# Putative Pre-16S rRNA Nuclease: Learning a Nanobody Interface by Substitution

Target, putative pre-16S rRNA nuclease: MPILAPAELLASLSRDQRLLGLDLGSKTIGLALSDVSRTIATPFDTIRRTKFTQDAELLLAVVDKQGVGGLVLGLPVEMDGFEGPRCQSVRSFAANLARLRDMPIAYWDERLSTSAVTRTLLEADSSRKRRAEVVDKMAAAYILQGLLDNRSGFA

Starting nanobody, with both chains numbered sequentially: QVQLQESGGGLVQAGGSLRLSCAKSGRTDDIVTMGWFRQAPGKEREFVAAITLLVGDTNYADSVKGRFTILRDKGMNTAYLQMNSLEPEDTAVYYCAASLGLALREEGYNFWGQGTQVTVSS

Modelled complex:
């Protein structure tokens, strides 16, 4: 299992493999899928978290069914660059997942996308309780799209 | 099935304004982004503007930034393109498009309207 820079992750994939974007929250994991050309991120689904093992099983089932070759995990870095408990939780999740499956993982700094701002706006605009799953998978889409949109800057 | 219907095109003098509308109908719950593209005679179709329906996040081609504004209604059934300070180079068929994802590029749009002609005379 390698944690890769975004450019290395993109280079590691075969032609028909997709990327899966993750927005890791305390109660949910938002999921977004790329197309096979890895150009467009689409909100896909939301996992309601229970135990790590059960969460990972659901996640890896998506990976297998959708032909995913790598994961993109949002890193909620503070605006000053500090990695707080949320970032530590994301890194811990990635490490635990790597023990179960050897697959490429890249982090995406959420300051480089609108995912955090988007989540705040969505929650303010809608009843937070009724829209939480939509917010999570939209946030995952913004995370994944941020990486995809920046690929020309990597080359 | 998603259907898109453009309206509001026509002839306008340079410096004038037009507002295009695009109504979506059918099974539209999964539409994430609406966008506008245009195709001038002898040229490839190009991106103009896009808006995400739920959040209202907008993107514009450099050639129209500051002159065009993309909007959506509260019901999220209609996208608008307000075109100000029009120039003869804006003459094109304008297409409304809709995507199931966060698309800016043409190949990311799943559904397309028939197009509406905008002609800007000098």
């Amino acid at each position: 299992m390698p944690i890769l820079a975004p450019a290395e992750l993109l280079a590691s994939l075969s032609r028909d493999q997709r990327l899966l974007g993750l927005d890791l929250g305390s109660k949910t994991i938002g999921l977004a899928l790329s197309d096979v050309s890895r150009t467009i991120a689409t909100p896909f689904d939301t996992i309601r978290r229970t135990k790590f093992t059960q969460d990972a099983e659901l996640l890896l089932a998506v990976v297998d069914k959708q032909g995913v070759g790598g994961l993109v995990l949002g890193l909620p870095v503070e605006m000053d660059g500090f990695e707080g408990p949320r970032c530590q939780s994301v890194r811990s999740f990635a490490a635990n997942l790597a023990r179960l499956r050897d697959m490429p993982i890249a982090y995406w700094d959420e300051r480089l996308s609108t995912s955090a701002v988007t989540r705040t706006l969505l929650e303010a605009d809608s009843s937070r309780k009724r829209r939480a799953e939509v917010v999570d998978k939209m946030a995952a889409a913004y995370i994944l799209q941020g990486l995809l949109d920046n690929r020309s800057g990597f080359a | 099935q998603v259907q898109l219907q453009e309206s509001g095109g026509g002839l306008v003098q340079a410096g004038g304004s037009l507002r295009l509308s695009c109504a979506k109908s059918g099974r539209t719950d999964d539409i994430v982004t609406m966008g506008w593209f245009r195709q001038a005679p002898g040229k490839e179709r190009e991106f103009v503007a896009a808006i995400t329906l739920l959040v209202g996040d907008t993107n514009y081609a450099d050639s129209v930034k500051g002159r065009f504004t993309i909007l959506r209604d509260k019901g999220m059934n209609t996208a608008y393109l307000q075109m100000n300070s029009l120039e003869p180079e804006d003459t094109a068929v304008y297409y409304c498009a809709a995507s199931l994802g966060l698309a800016l590029r043409e190949e990311g749009y799943n559904f397309w309207g028939q197009g509406t002609q905008v002609t800007v005379s000098s």

Every structure and outcome below is computed, not measured; calls on binding rest on modelled interfaces, not on experiments.

## 1. G101→L with L102→Q

The incumbent is the starting nanobody. In its CDR3 loop, what happens if G101 gains an oily side chain while L102 becomes polar?

Result: the candidate is less likely to bind, by the model, and the incumbent stays. Neither version has a trustworthy predicted placement on the target, so there are no contacts to explain the drop. The two substitutions also cannot be separated.

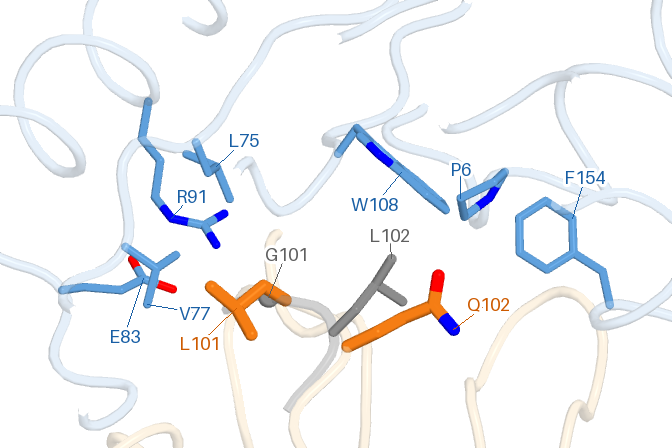
Close-up of G101→L and L102→Q, old side chains gray, new ones orange and target residues blue, including L75, V77, R91 and W108, with the old binder laid onto the new pose. Here and below, any dashes link polar atoms that lie close in one sampled model; the discussion ignores those that don't recur across predictions.

## 2. L54→Y with G108→A

L54 sits in CDR2 and G108 in CDR3. How does the starting design respond to an aromatic ring at 54 and a small methyl group at 108?

Result: this candidate is predicted to bind more weakly, so the starting design remains the incumbent. The model still settles on no reliable placement, before or after. The contacts therefore offer no reason, and either substitution could be responsible.

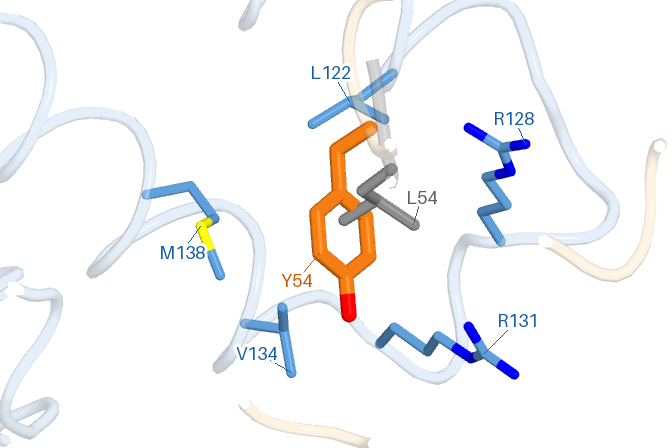
Close-up of L54→Y with the target's L122, R128, R131, V134 and M138.

## 3. D57→Y with R105→L

Both substitutions remove a charge: a negative one at D57 in CDR2 and a positive one at R105 in CDR3. Does the starting design do better without them?

Result: the pair is predicted to diminish binding, and the incumbent is unchanged. Again the pose is uncertain on both sides of the comparison. Lost charge is a possible factor, but no modelled contact confirms it.

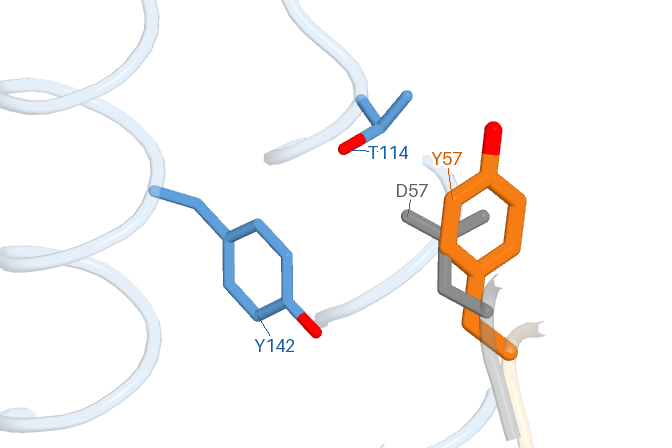
Close-up of D57→Y with the target's T114 and Y142.

## 4. L100→F with R105→K

Now CDR3 takes an aromatic ring at 100, while 105 keeps its positive charge on a different side chain. What does this pair do to the starting design?

Result: the candidate is more likely to bind, by the model, and becomes the incumbent. F100 lightly touches the target's T42 and P43, and K105 makes slight contact with T39. These touches are modest, so they explain the gain only in part, and the pair leaves credit unassigned.

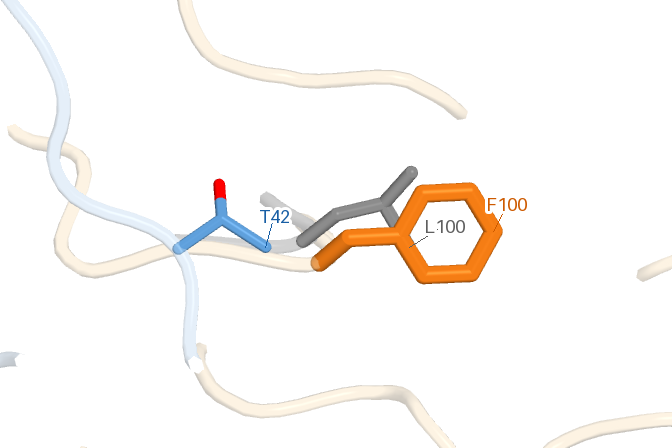
Close-up of L100→F with the target's T42.

## 5. D57→N with L102→N

Asparagine is polar but uncharged. Can it stand in for both D57 in CDR2 and L102 in CDR3?

Result: the candidate is predicted to bind far more weakly, and the incumbent stays. In the incumbent, L102 nestles against the target's A141, Y142 and Q145, while its backbone hydrogen-bonds with the backbone of A41. D57 only grazes Y142. The candidate loses any dependable placement, perhaps because N102 is less oily than leucine, though D57→N may contribute.

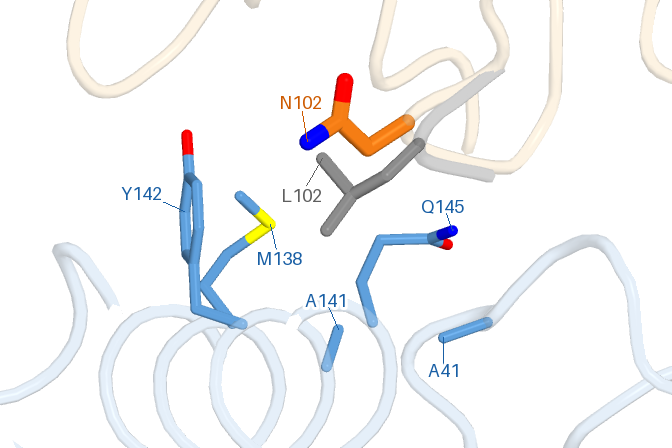
Close-up of L102→N with the target's A41, M138, A141, Y142 and Q145, the variant laid onto the earlier design's pose.

## 6. V55→T with L102→Y

Here V55, in CDR2, becomes polar at similar size, and L102 becomes a large aromatic. Does the incumbent tolerate both?

Result: by the model, this candidate is much less likely to bind, so nothing carries forward. V55 had rested against the target's T118 and Y142, and L102 against A141, Y142 and Q145. Neither set of contacts survives with confidence. Tyrosine's extra bulk at 102 may be a poor fit, but the pair does not isolate it.

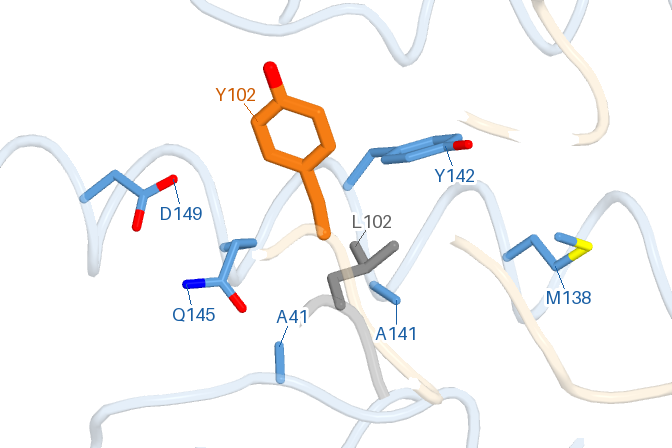
Close-up of L102→Y with the target's A41, M138, A141, Y142, Q145 and D149.

## 7. T52→P with G101→D

What if T52 in CDR2 becomes proline while G101 in CDR3 acquires a negative charge?

Result: the pair is predicted to diminish binding greatly, and the incumbent holds. T52 had hydrogen-bonded to the target's Y142, and G101 had brushed I40, A41, T42 and P43. The candidate has no reliable pose. A charged side chain may suit that mostly nonpolar stretch badly, although proline's share of the loss is unknown.

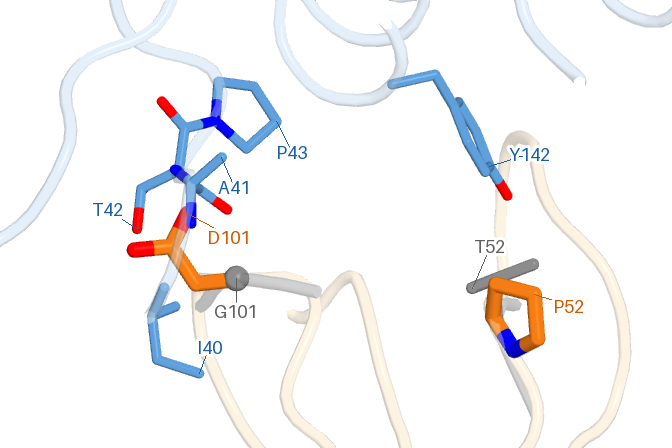
Close-up of T52→P and G101→D with the target's I40, A41, T42, P43 and Y142, the variant laid onto the earlier design's pose.

## 8. L102→W with A103→Y

Two neighbouring CDR3 residues both become large aromatics. Does the added surface help the incumbent?

Result: the candidate is predicted to bind far more weakly and is not kept. L102's contacts with the target's A141, Y142 and Q145 are no longer confidently modelled, nor is A103's light touch on I40. The added size may be more than this region can accept, at one position or both.

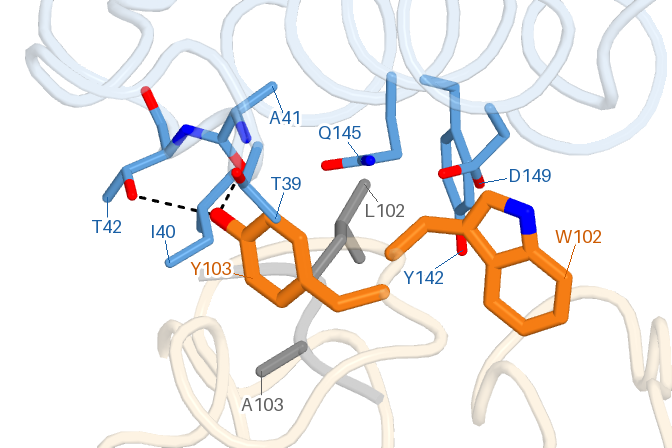
Close-up of L102→W and A103→Y with the target's T39, I40, A41, T42, Y142, Q145 and D149.

## 9. D57→I

This is a single substitution: the charged D57 of CDR2 becomes oily isoleucine. How much depends on that residue?

Result: a great deal, it seems, since the candidate is much less likely to bind, by the model. The incumbent stays. D57 makes only light contact with the target's Y142, yet the dependable pose disappears without it. Loss of polarity and charge may matter, but so slight a contact does not fully explain so large a drop.

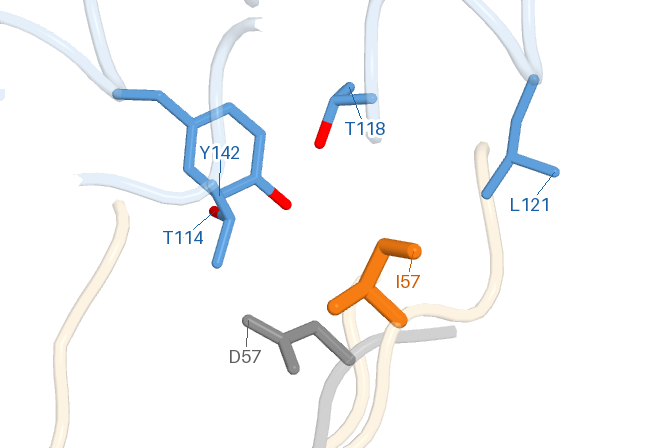
Close-up of D57→I with the target's T114, T118, L121 and Y142.

## 10. V55→I with L102→F

Both replacements stay hydrophobic but are larger. Is oiliness enough at these CDR2 and CDR3 positions?

Result: the pair is predicted to diminish binding sharply, leaving the incumbent in place. The contacts of V55 with the target's T118 and Y142, and of L102 with A141, Y142 and Q145, lose their confident placement. Size may be the difficulty, since hydrophobic character is retained, but the two positions remain entangled.

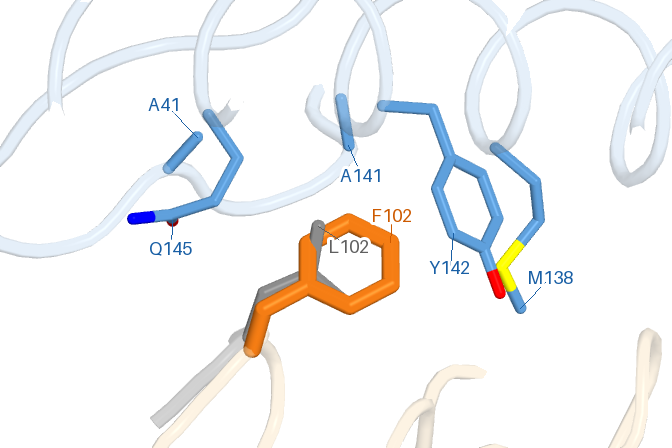
Close-up of L102→F with the target's A41, M138, A141, Y142 and Q145.

## 11. T52→V with V55→T

Within CDR2, a threonine becomes valine and a valine becomes threonine. What follows when the polar group changes place?

Result: the candidate is predicted to bind far more tightly and becomes the incumbent. T52's hydrogen bond to the target's Y142 is gone, and V52 lightly touches M138 and Y142 instead. T55 still rests against T118 and Y142, and now hydrogen-bonds to Y142. Threonine may simply serve better at 55 than at 52, but the evidence belongs to the pair.

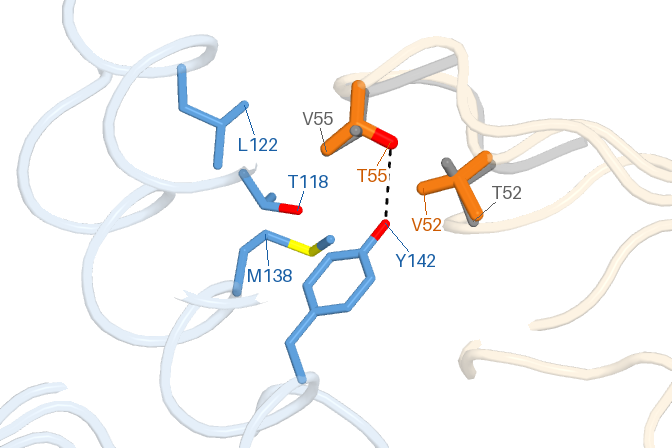
Close-up of T52→V and V55→T with the target's T118, L122, M138 and Y142.

## 12. T55→F

The new T55 is tested alone. Would a large aromatic side chain do more there?

Result: this candidate is less likely to bind, by the model, and T55 stays in the incumbent. F55 lies against the target's M138 and Y142, but the contact with T118 and the hydrogen bond to Y142 are lost. Phenylalanine has no polar group to replace that bond, which may explain the drop.

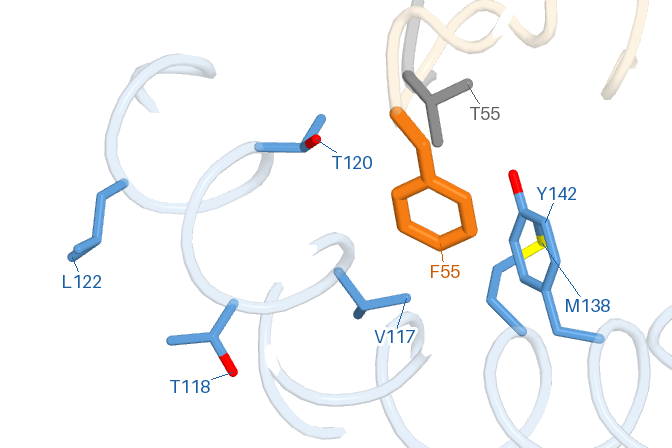
Close-up of T55→F with the target's V117, T118, T120, L122, M138 and Y142.

## 13. F100→Q

In CDR3, F100 gives way to a polar, uncharged side chain. Does the incumbent need the ring?

Result: apparently not, as the substitution is predicted to boost binding, and the candidate becomes the incumbent. Q100 touches the target's T42 and P43 as lightly as F100 did. The differences lie elsewhere: D57 now packs against Y142, and K105 forms a salt bridge with D149. Those gains may account for the improvement.

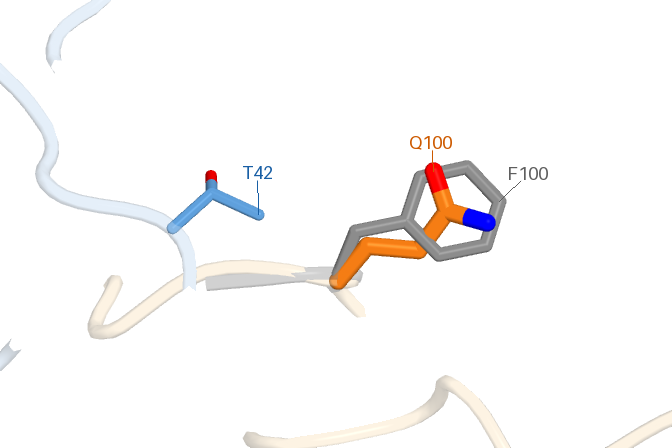
Close-up of F100→Q with the target's T42.

## 14. G108→Y

G108, in CDR3, has no side chain beyond hydrogen. What does a large aromatic one do there?

Result: the candidate is predicted to bind far more weakly, and the incumbent keeps G108. The glycine only skims the target's I40, but with tyrosine the reliable pose is lost. The likeliest reason is bulk at a position that has little room for it.

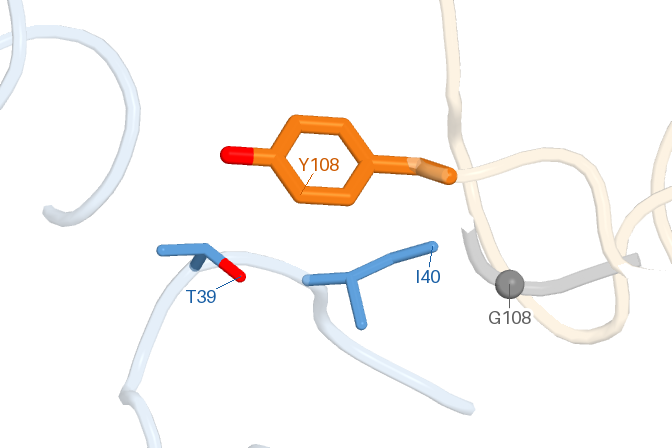
Close-up of G108→Y with the target's T39 and I40.

## 15. V32→L with D57→S

V32, in CDR1, becomes slightly larger, while D57 becomes a small, uncharged polar residue. Can the incumbent absorb both?

Result: the pair is much less likely to bind, by the model, and is set aside. V32 had packed against the target's P43 and M138, and D57 had both packed against and hydrogen-bonded to Y142. Neither contact set is confidently retained. Serine's lack of charge may contribute, but V32→L could matter too.

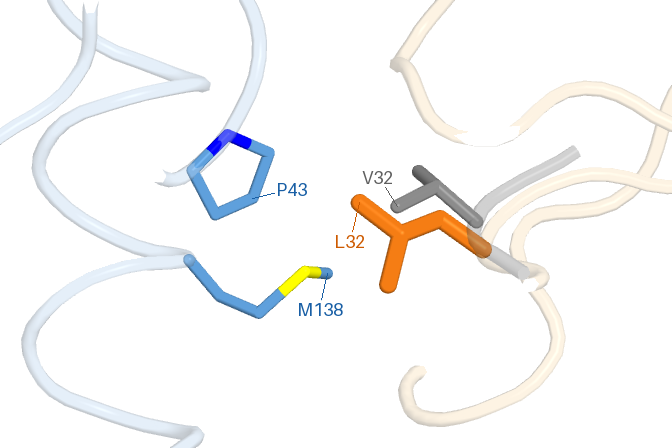
Close-up of V32→L with the target's P43 and M138.

## 16. E106→P with E107→G

Two neighbouring negative charges leave CDR3 together. How does the incumbent fare without them?

Result: the candidate is predicted to bind more tightly and is carried forward as the incumbent. Position 106 has no steady target contact before or after. E107 had lightly touched the target's T39 and I40; G107 touches only I40. Meanwhile K105 now packs against I40, which may help, though the pair cannot say which substitution matters.

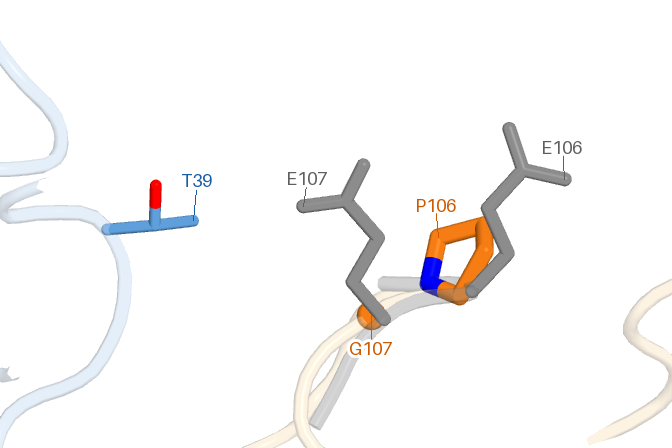
Close-up of E106→P and E107→G with the target's T39.

## 17. L54→A with L102→I

L54 in CDR2 is trimmed to a methyl group, and L102 in CDR3 becomes an equally oily isomer. Is the incumbent sensitive to these changes?

Result: the pair is predicted to diminish binding, so the incumbent stands. I102 keeps all of L102's listed contacts, including the backbone bond with the target's A41. A54 keeps only a light touch on L122 and loses M138. K105 loses its salt bridge with D149 and its packing on I40, though it now packs on D149, and D57 gains a hydrogen bond to T118. The smaller side chain at 54 may be part of the cause.

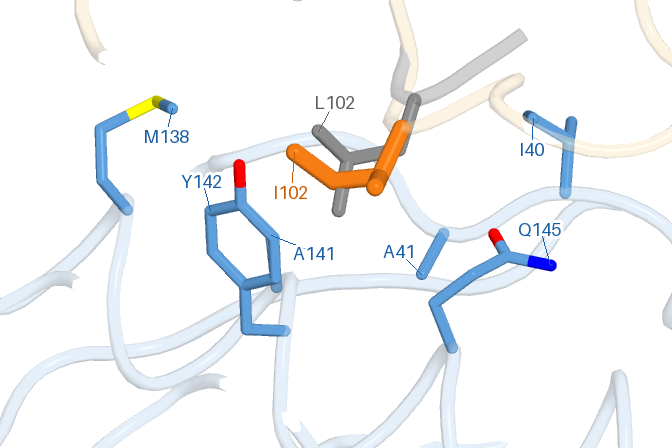
Close-up of L102→I with the target's I40, A41, M138, A141, Y142 and Q145.

## The final design

The overall best is the incumbent from the E106→P and E107→G trial, predicted to bind far more tightly than the start and with a confident modelled pose: QVQLQESGGGLVQAGGSLRLSCAKSGRTDDIVTMGWFRQAPGKEREFVAAIVLLTGDTNYADSVKGRFTILRDKGMNTAYLQMNSLEPEDTAVYYCAASQGLALKPGGYNFWGQGTQVTVSS

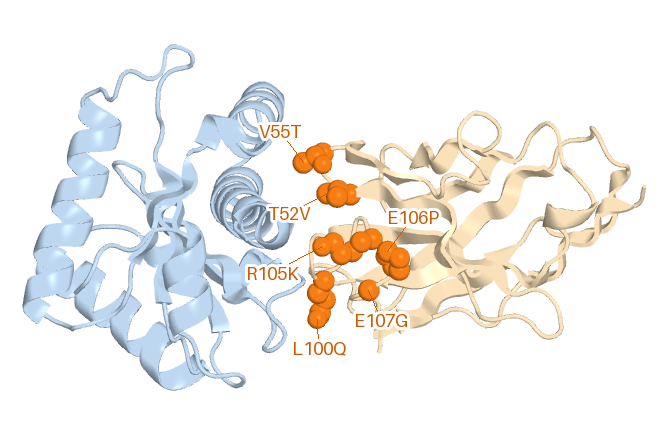
The whole final complex, target pale blue and binder pale orange, with side chains that differ from the start shown as orange spheres.

## What this target wants from a binder

The predictions favor a compact oily contact from CDR3. L102 fits against the target's A141, Y142 and Q145 while its backbone bonds to A41. Polar or aromatic replacements there all appear in losing pairs; isoleucine keeps the contacts, but its own effect is untested.

In CDR2, they favor a small side chain with a hydroxyl at 55, facing T118 and Y142; phenylalanine alone does worse. Keep aspartate at 57, where isoleucine alone is very costly and tyrosine, asparagine and serine all fall in losing pairs. Leucine at 54, against L122 and M138, also looks worth keeping, though both of its replacements were tested in pairs.

V32 supplies a further oily contact with P43 and M138. Lysine at 105 suits the acidic D149 and can also pack on I40, while position 100 favors glutamine over phenylalanine.

Avoid bulk at G108, and be wary of adding side chains at G101, where both attempts came in losing pairs. Near this part of CDR3, the pair that removes E106 and E107 is favored. The broad lesson is to match size and polarity closely: on this surface, a larger side chain is often predicted to cost more than it gains.